How can a small helical protein grip a surface where exposed hydrocarbon lies beside charged and hydroxyl-bearing side chains? It has to cover the greasy parts without stranding polar groups away from water. That was the problem posed by this largely helical site on RimI, the ribosomal protein S18 acetylase from Bacteroidota. All structures and binding effects here came from computation, not measurement.

Target sequence: MNTIKISRITIKDLLLLRKISIQTFTETFTATNSAENLAAYVQDKLNLEQLTFEISNPNSQFYIAYANDEAVGYIKLNFDDAQTERIAGNTLEVHRIYVSQAFHGKKIGQLLLDKALQIGKDSGVGSIWLGVWEENHKAIQFYTKNGFVIFDKHDFMMGNDKQTDLLMKLNI

Starting minibinder, 72 residues: MSEENMTEEEKAQAEILGVLKKILDKWKKDPKKKKFYKKMFEELYEIFSPKVSEIFKEPLEKLKKEFEELAK

Predicted starting complex, target first:
């Protein structure tokens, strides 16, 4: 029986963060992206330099979910000027939320989201928001079940491929 | 040093040395953020230095001396 613990991490956990970040990203996107595109993203966005500066940013917080002693998911929260979009009001961004595929169906994603909600309430923000790829219907259903509502969208380029993220928000 | 013959651990350590250098370079370009860069370097150095492979001890010591000059 697995006991799930979610703990805030610091730069001392840098190599663990890189490992879980690469693992969960690769698992999530391998069916829809070439190995070359995955490797390029990992090299560009999940290298140790990038992660060091992200985890050291005082307006970003990382948390890892552990099943016993195994890292099985993580969440990245952005406050203030660390947020990736300008959203009206005092807000908290859930920038990354990922669970190891072996632990899907065990409600780890719900526990991570619940942690983000707790942190948001404790910090006094008025709402929590996130971006989600418009074709990620399972994720959209999950956020909708948790009370999030679509309030905007924005396009981005993946190579020559135009993609759309939906912006979803929950007032707290 | 031949990167093709390095272990995965040695490759990670080379990358961490590069990050330590980048921290100092950014600090030099933005001295107003001394407290931020100094803390970042110190924390990364503390977790890395006890585990450093012999081949990286000299480069690491050079970075530490550069850090000490900036921290004066």
């Amino acid at each position: 029986m697995n006991t799930i613990k979610i703990s805030r991490i610091t730069i001392k956990d840098l190599l663990l963060l890189r490992k879980i970040s690469i693992q969960t990203f690769t698992e999530t996107f391998t069916a829809t992206n070439s190995a070359e595109n995955l490797a390029a993203y990992v090299q560009d966005k999940l290298n140790l330099e990038q992660l060091t500066f992200e985890i050291s940013n005082p307006n970003s917080q990382f948390y890892i979910a552990y099943a016993n002693d195994e890292a099985v998911g993580y969440i990245k929260l952005n406050f203030d000027d660390a947020q990736t979009e300008r959203i009206a009001g005092n807000t908290l961004e859930v920038h990354r939320i990922y669970v190891s595929q072996a632990f899907h169906g065990k409600k780890i994603g719900q526990l991570l989201l619940d942690k983000a909600l707790q942190i948001g309430k404790d910090s006094g923000v008025g709402s929590i928001w996130l971006g989600v790829w418009e074709e990620n219907h399972k994720a959209i259903q999950f956020y909708t079940k948790n009370g999030f509502v679509i309030f905007d969208k924005h396009d981005f380029m993946m190579g020559n491929d135009k993609q759309t993220d939906l912006l979803m928000k929950l007032n707290i | 040093m031949s990167e093709e013959n390095m272990t995965e651990e040695e490759k990670a350590q080379a990358e961490i040395l590069g990050v330590l250098k980048k921290i100092l370079d950014k600090w030099k370009k933005d001295p107003k953020k001394k407290k931020f860069y100094k803390k970042m370097f110190e924390e990364l150095y503390e977790i890395f230095s006890p585990k450093v492979s012999e081949i990286f001890k000299e480069p690491l010591e050079k970075l530490k001396k550069e850090f000490e000059e900036l921290a004066k």

The binder's first helix lay against target R18, L48, E49, T52 and F53, while its second reached target I11, K12, T52, F53 and S56. Each candidate was made from the running best, initially this starting design. Substitutions always refer to the binder.

The first candidate, I16R+Y37K, replaced a first-helix isoleucine resting on target L48 and a second-helix tyrosine grazing target F53. Computed binding fell steeply, and no reliable pose emerged. Putting a charge against leucine may have been costly, though the two substitutions were not separated.

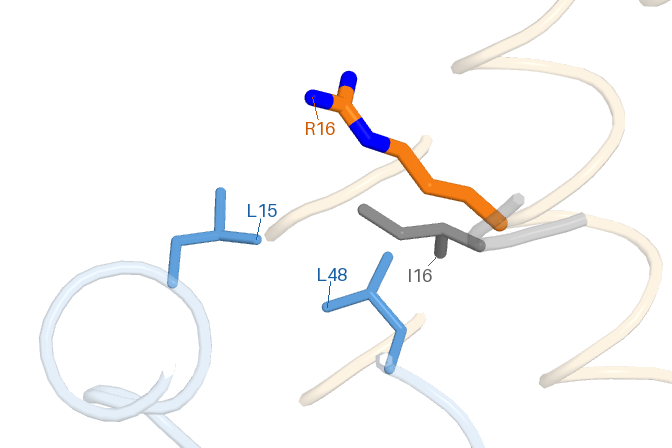
I16R is shown near target L15 and L48, with the old side chain gray, the new one orange and target residues blue. Dashes in these pictures mark polar contacts in a single prediction; a bond that most other predictions lack is treated as absent in the text.

In E15F+F36Y, the original glutamate formed a salt bridge with target R18, and both packed against target L48 and hydrogen-bonded to its backbone. Binder F36 lay on target S56. The pair was predicted to impair binding severely. The binder could not be placed confidently, plausibly because phenylalanine can make neither of the glutamate's polar bonds.

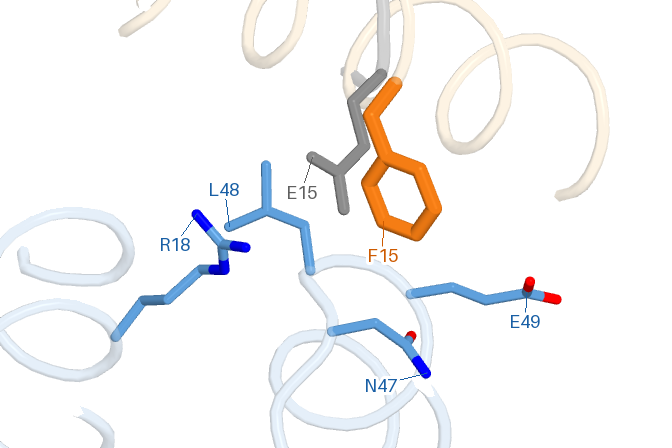
E15F is shown with target R18, N47, L48 and E49.

K26I+M40R+I47V altered a lysine touching target F53, a methionine spanning target T52, F53 and S56, and an isoleucine against target I11 and K12. Computed binding went far down, leaving no dependable pose. One suspect was the charged arginine, placed where flexible, nonpolar methionine had fitted.

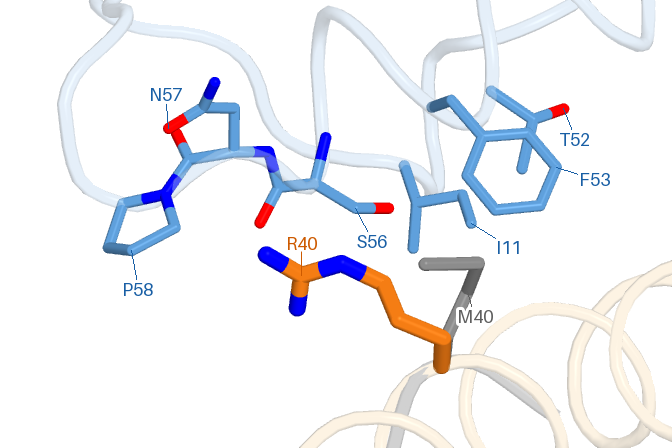
M40R is laid onto the earlier design's pose, near target I11, T52, F53 and S56.

A14L+F48L changed one residue in each helix, neither in steady contact with the target. Computed binding went up, making this the running best. Neither leucine made steady contact either, so the contacts did not explain the gain; better packing within the binder was one possibility.

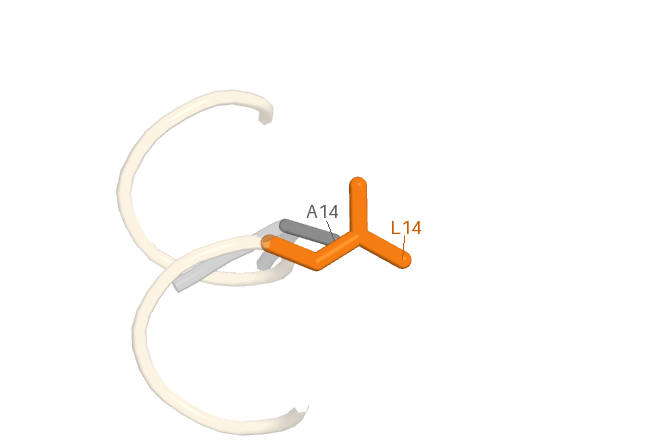
A14L is shown with no target residue close enough to draw.

Next came V19T+F36E+K72R. Binder V19 sat against target L48, E49 and T52, binder F36 now met target F53 and S56, and the loop lysine had no steady partner. A large drop in computed binding followed. The threonine lost target L48, the glutamate and arginine held no contacts, and the second helix loosened at target I11 and K12. Making two nonpolar contact residues polar probably weakened the packing.

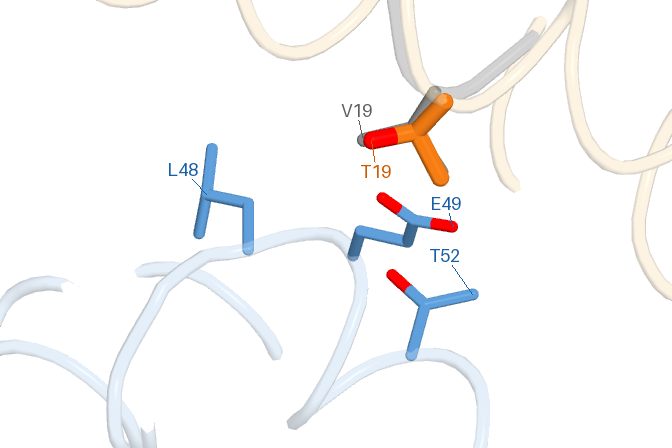
V19T is shown beside target L48, E49 and T52.

N5E+K29N involved a loop residue and a first-helix residue, both without lasting target contacts. Computed binding stayed about level, and the running best was kept. The replacements also found no partners, suggesting that these positions mattered little to the interface.

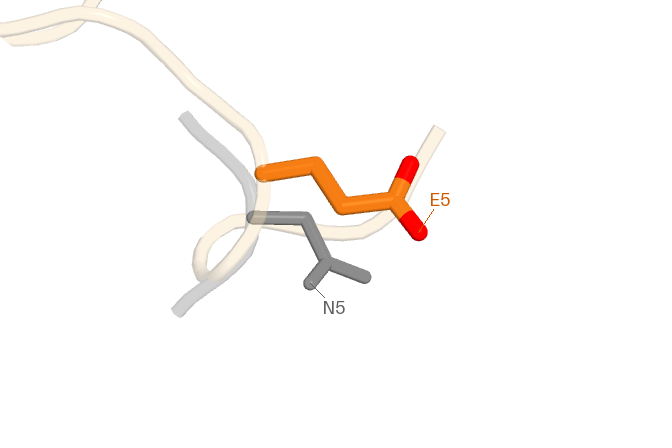
N5E is shown with no target residue within drawing range.

With W27Y+I47S, the original tryptophan had no steady target contact, while the isoleucine leaned on target I11 and K12. This candidate was predicted to impair binding. Serine only brushed target K12, and tyrosine stayed off the interface. Lost nonpolar contact was a likely cause, although the tryptophan may have supported the fold.

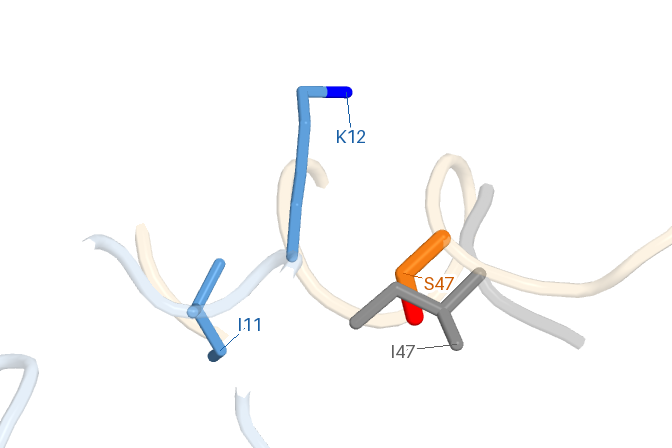
I47S is shown with target I11 and K12.

K22H+L44V+I47M replaced a lysine salt-bridged to target E49, a leucine on target I11, and that same isoleucine. Computed binding declined. Histidine still touched target E49 but formed no salt bridge, valine kept target I11, methionine moved to target L14, and binder I23 picked up target F53. Histidine is mostly uncharged at neutral pH, so the missing charge pair may have contributed.

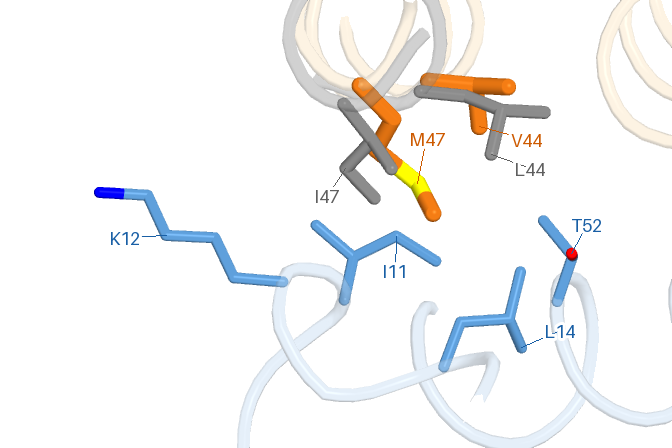
I47M and L44V are shown among target I11, K12, L14 and T52.

F36L+Y37F changed neighbors in the second helix, the first covering target F53 and S56, the other just reaching target F53. The predicted impairment was large. Leucine merely skimmed target S56, the new phenylalanine remained marginal, and binder M40 lost target T52. Position 36 may have needed the breadth of an aromatic ring.

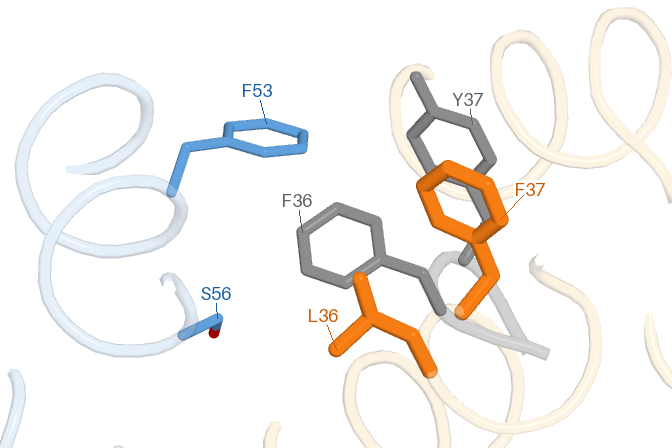
F36L and Y37F are shown facing target F53 and S56.

In I16L+V19H, the isoleucine had lightly touched target L15 and L48, and the valine had nestled against target L48, E49 and T52. Computed binding dropped sharply, with no trustworthy pose. Histidine was perhaps too large and polar for the valine's place, though I16L could have shared the cost.

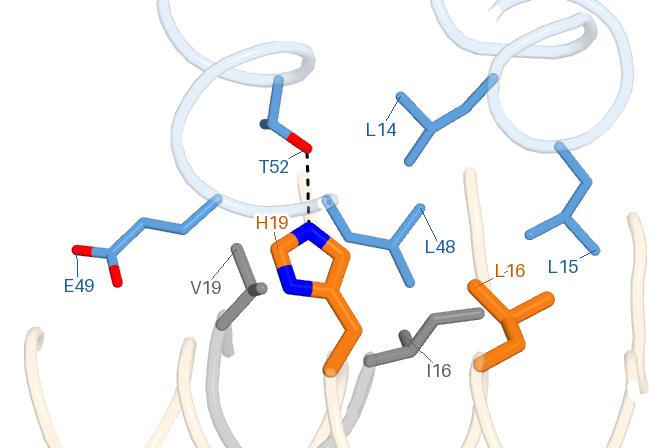
V19H and I16L are shown with target L15, L48, E49 and T52.

F36Y+I47V revisited the phenylalanine on target F53 and S56 and the isoleucine on target I11 and K12. Together they were predicted to improve binding, and both joined the running best. Tyrosine retained target S56, valine retained target K12, and binder K22 gained target F53, shifts that did not clearly explain the benefit. Both substitutions had appeared in much poorer candidates, which suggested that their earlier companions had caused those losses.

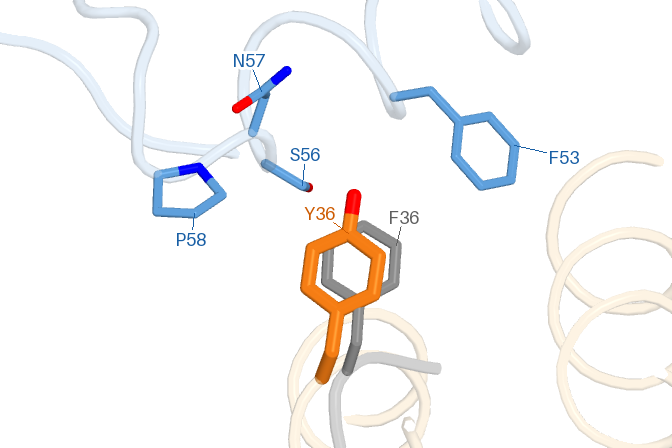
F36Y is shown near target F53, S56, N57 and P58.

V19H+Y36I exchanged the valine against target E49 and T52 and the tyrosine on target S56. Computed binding plunged, and the pose became uncertain. The result fitted both crowding at position 19 and a need for a ring at 36, without distinguishing them.

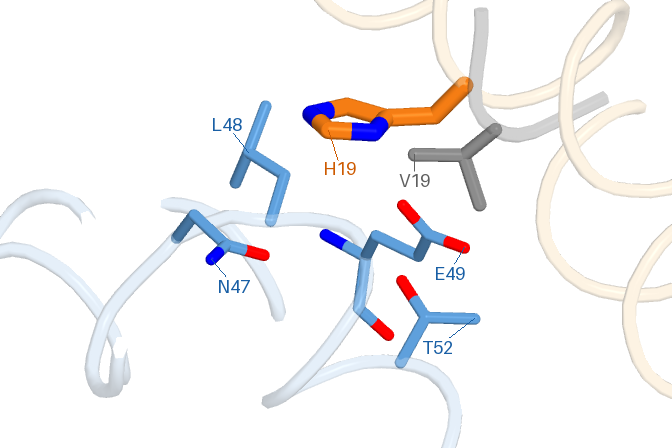
V19H is shown among target N47, L48, E49 and T52.

N5D+A12I+K35E changed a first-helix alanine that had faint contact with target L15, R18 and L48, plus two residues without steady contacts. Computed binding rose, and all three substitutions were carried forward. Isoleucine settled on target L15, the acidic residues stayed off the interface, and binder V47 lost target K12. Added hydrophobic contact was a plausible reason, although the binder's charge also changed.

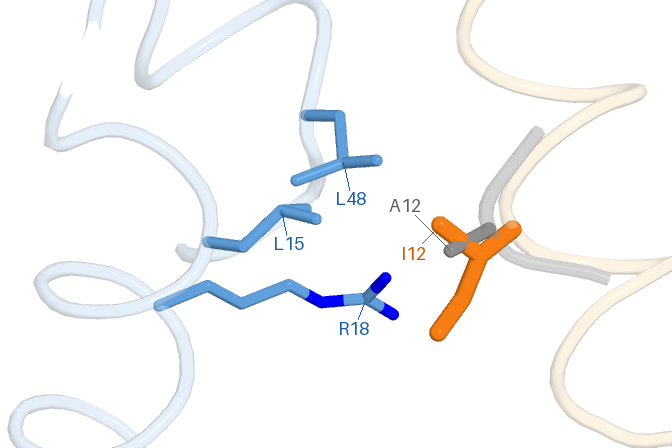
A12I is shown beside target L15, R18 and L48.

E15V+K22L replaced the glutamate bonded to target R18 and the backbone of target L48, and the lysine that paired with target E49 and touched target F53. This was predicted to impair binding greatly. No convincing pose remained, probably because hydrocarbon side chains could sustain neither salt bridge.

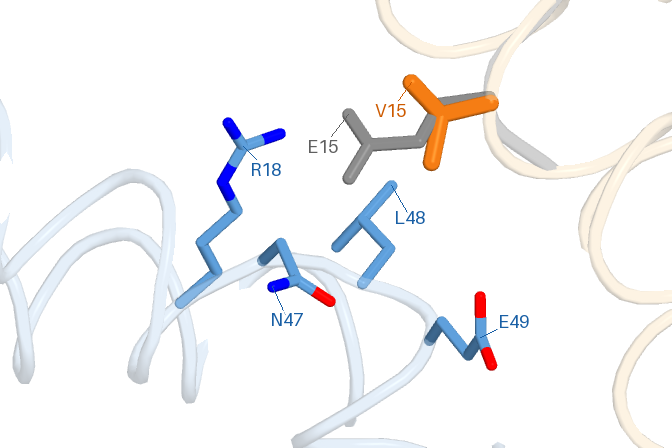
E15V is laid onto the earlier design's pose, near target R18, N47, L48 and E49.

I16V+Y36F trimmed a carbon from the isoleucine on target L48 and the hydroxyl from the tyrosine on target S56. Computed binding went down markedly. Valine scarcely reached target L48, phenylalanine kept target S56, and binder V47 lost target I11. Looser packing may have been responsible, but a role for the hydroxyl could not be excluded.

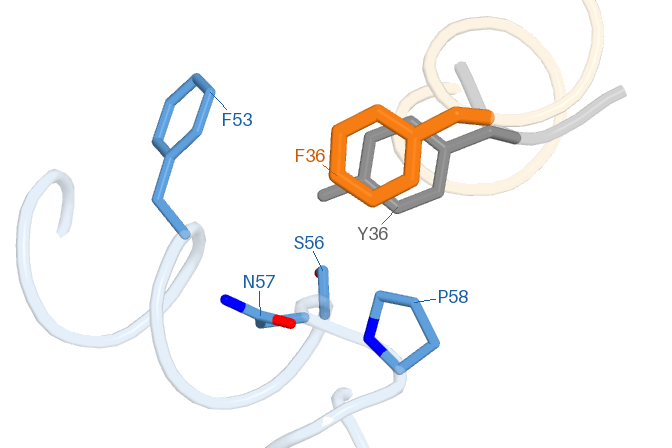
Y36F is shown with target F53, S56, N57 and P58.

The best design overall carried N5D+A12I+A14L+K35E+F36Y+I47V+F48L. Its computed binding was far above that of the start, and its interface was predicted with confidence.

Final sequence: MSEEDMTEEEKIQLEILGVLKKILDKWKKDPKKKEYYKKMFEELYEVLSPKVSEIFKEPLEKLKKEFEELAK

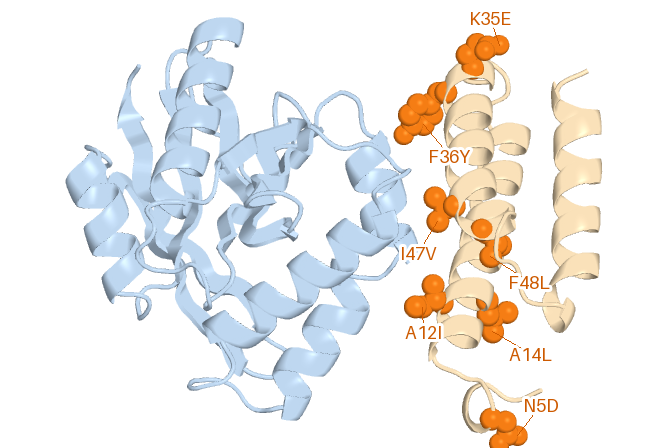
The final complex is shown with the target pale blue, the binder pale orange and side chains that differ from the start as orange spheres.

Because substitutions always came in groups, the preferences at single positions remained inferences. On the binder's first helix, the predictions favored glutamate at 15 for target R18 and the L48 backbone, and lysine at 22 for target E49. Around these they favored isoleucines at 12 and 16 for target L15 and L48, and compact valine at 19 against target E49 and T52, with binder K26 retained on target F53.

On the second helix, they favored an aromatic residue, preferably tyrosine, at 36 against target S56, methionine at 40 across target I11, T52, F53 and S56, and nonpolar leucine and valine at 44 and 47 beside target I11. They disfavored removing the salt bridges, shortening residue 16, losing the ring at 36, and putting charged or polar groups in place of the nonpolar contacts at 16, 19, 40 and 47.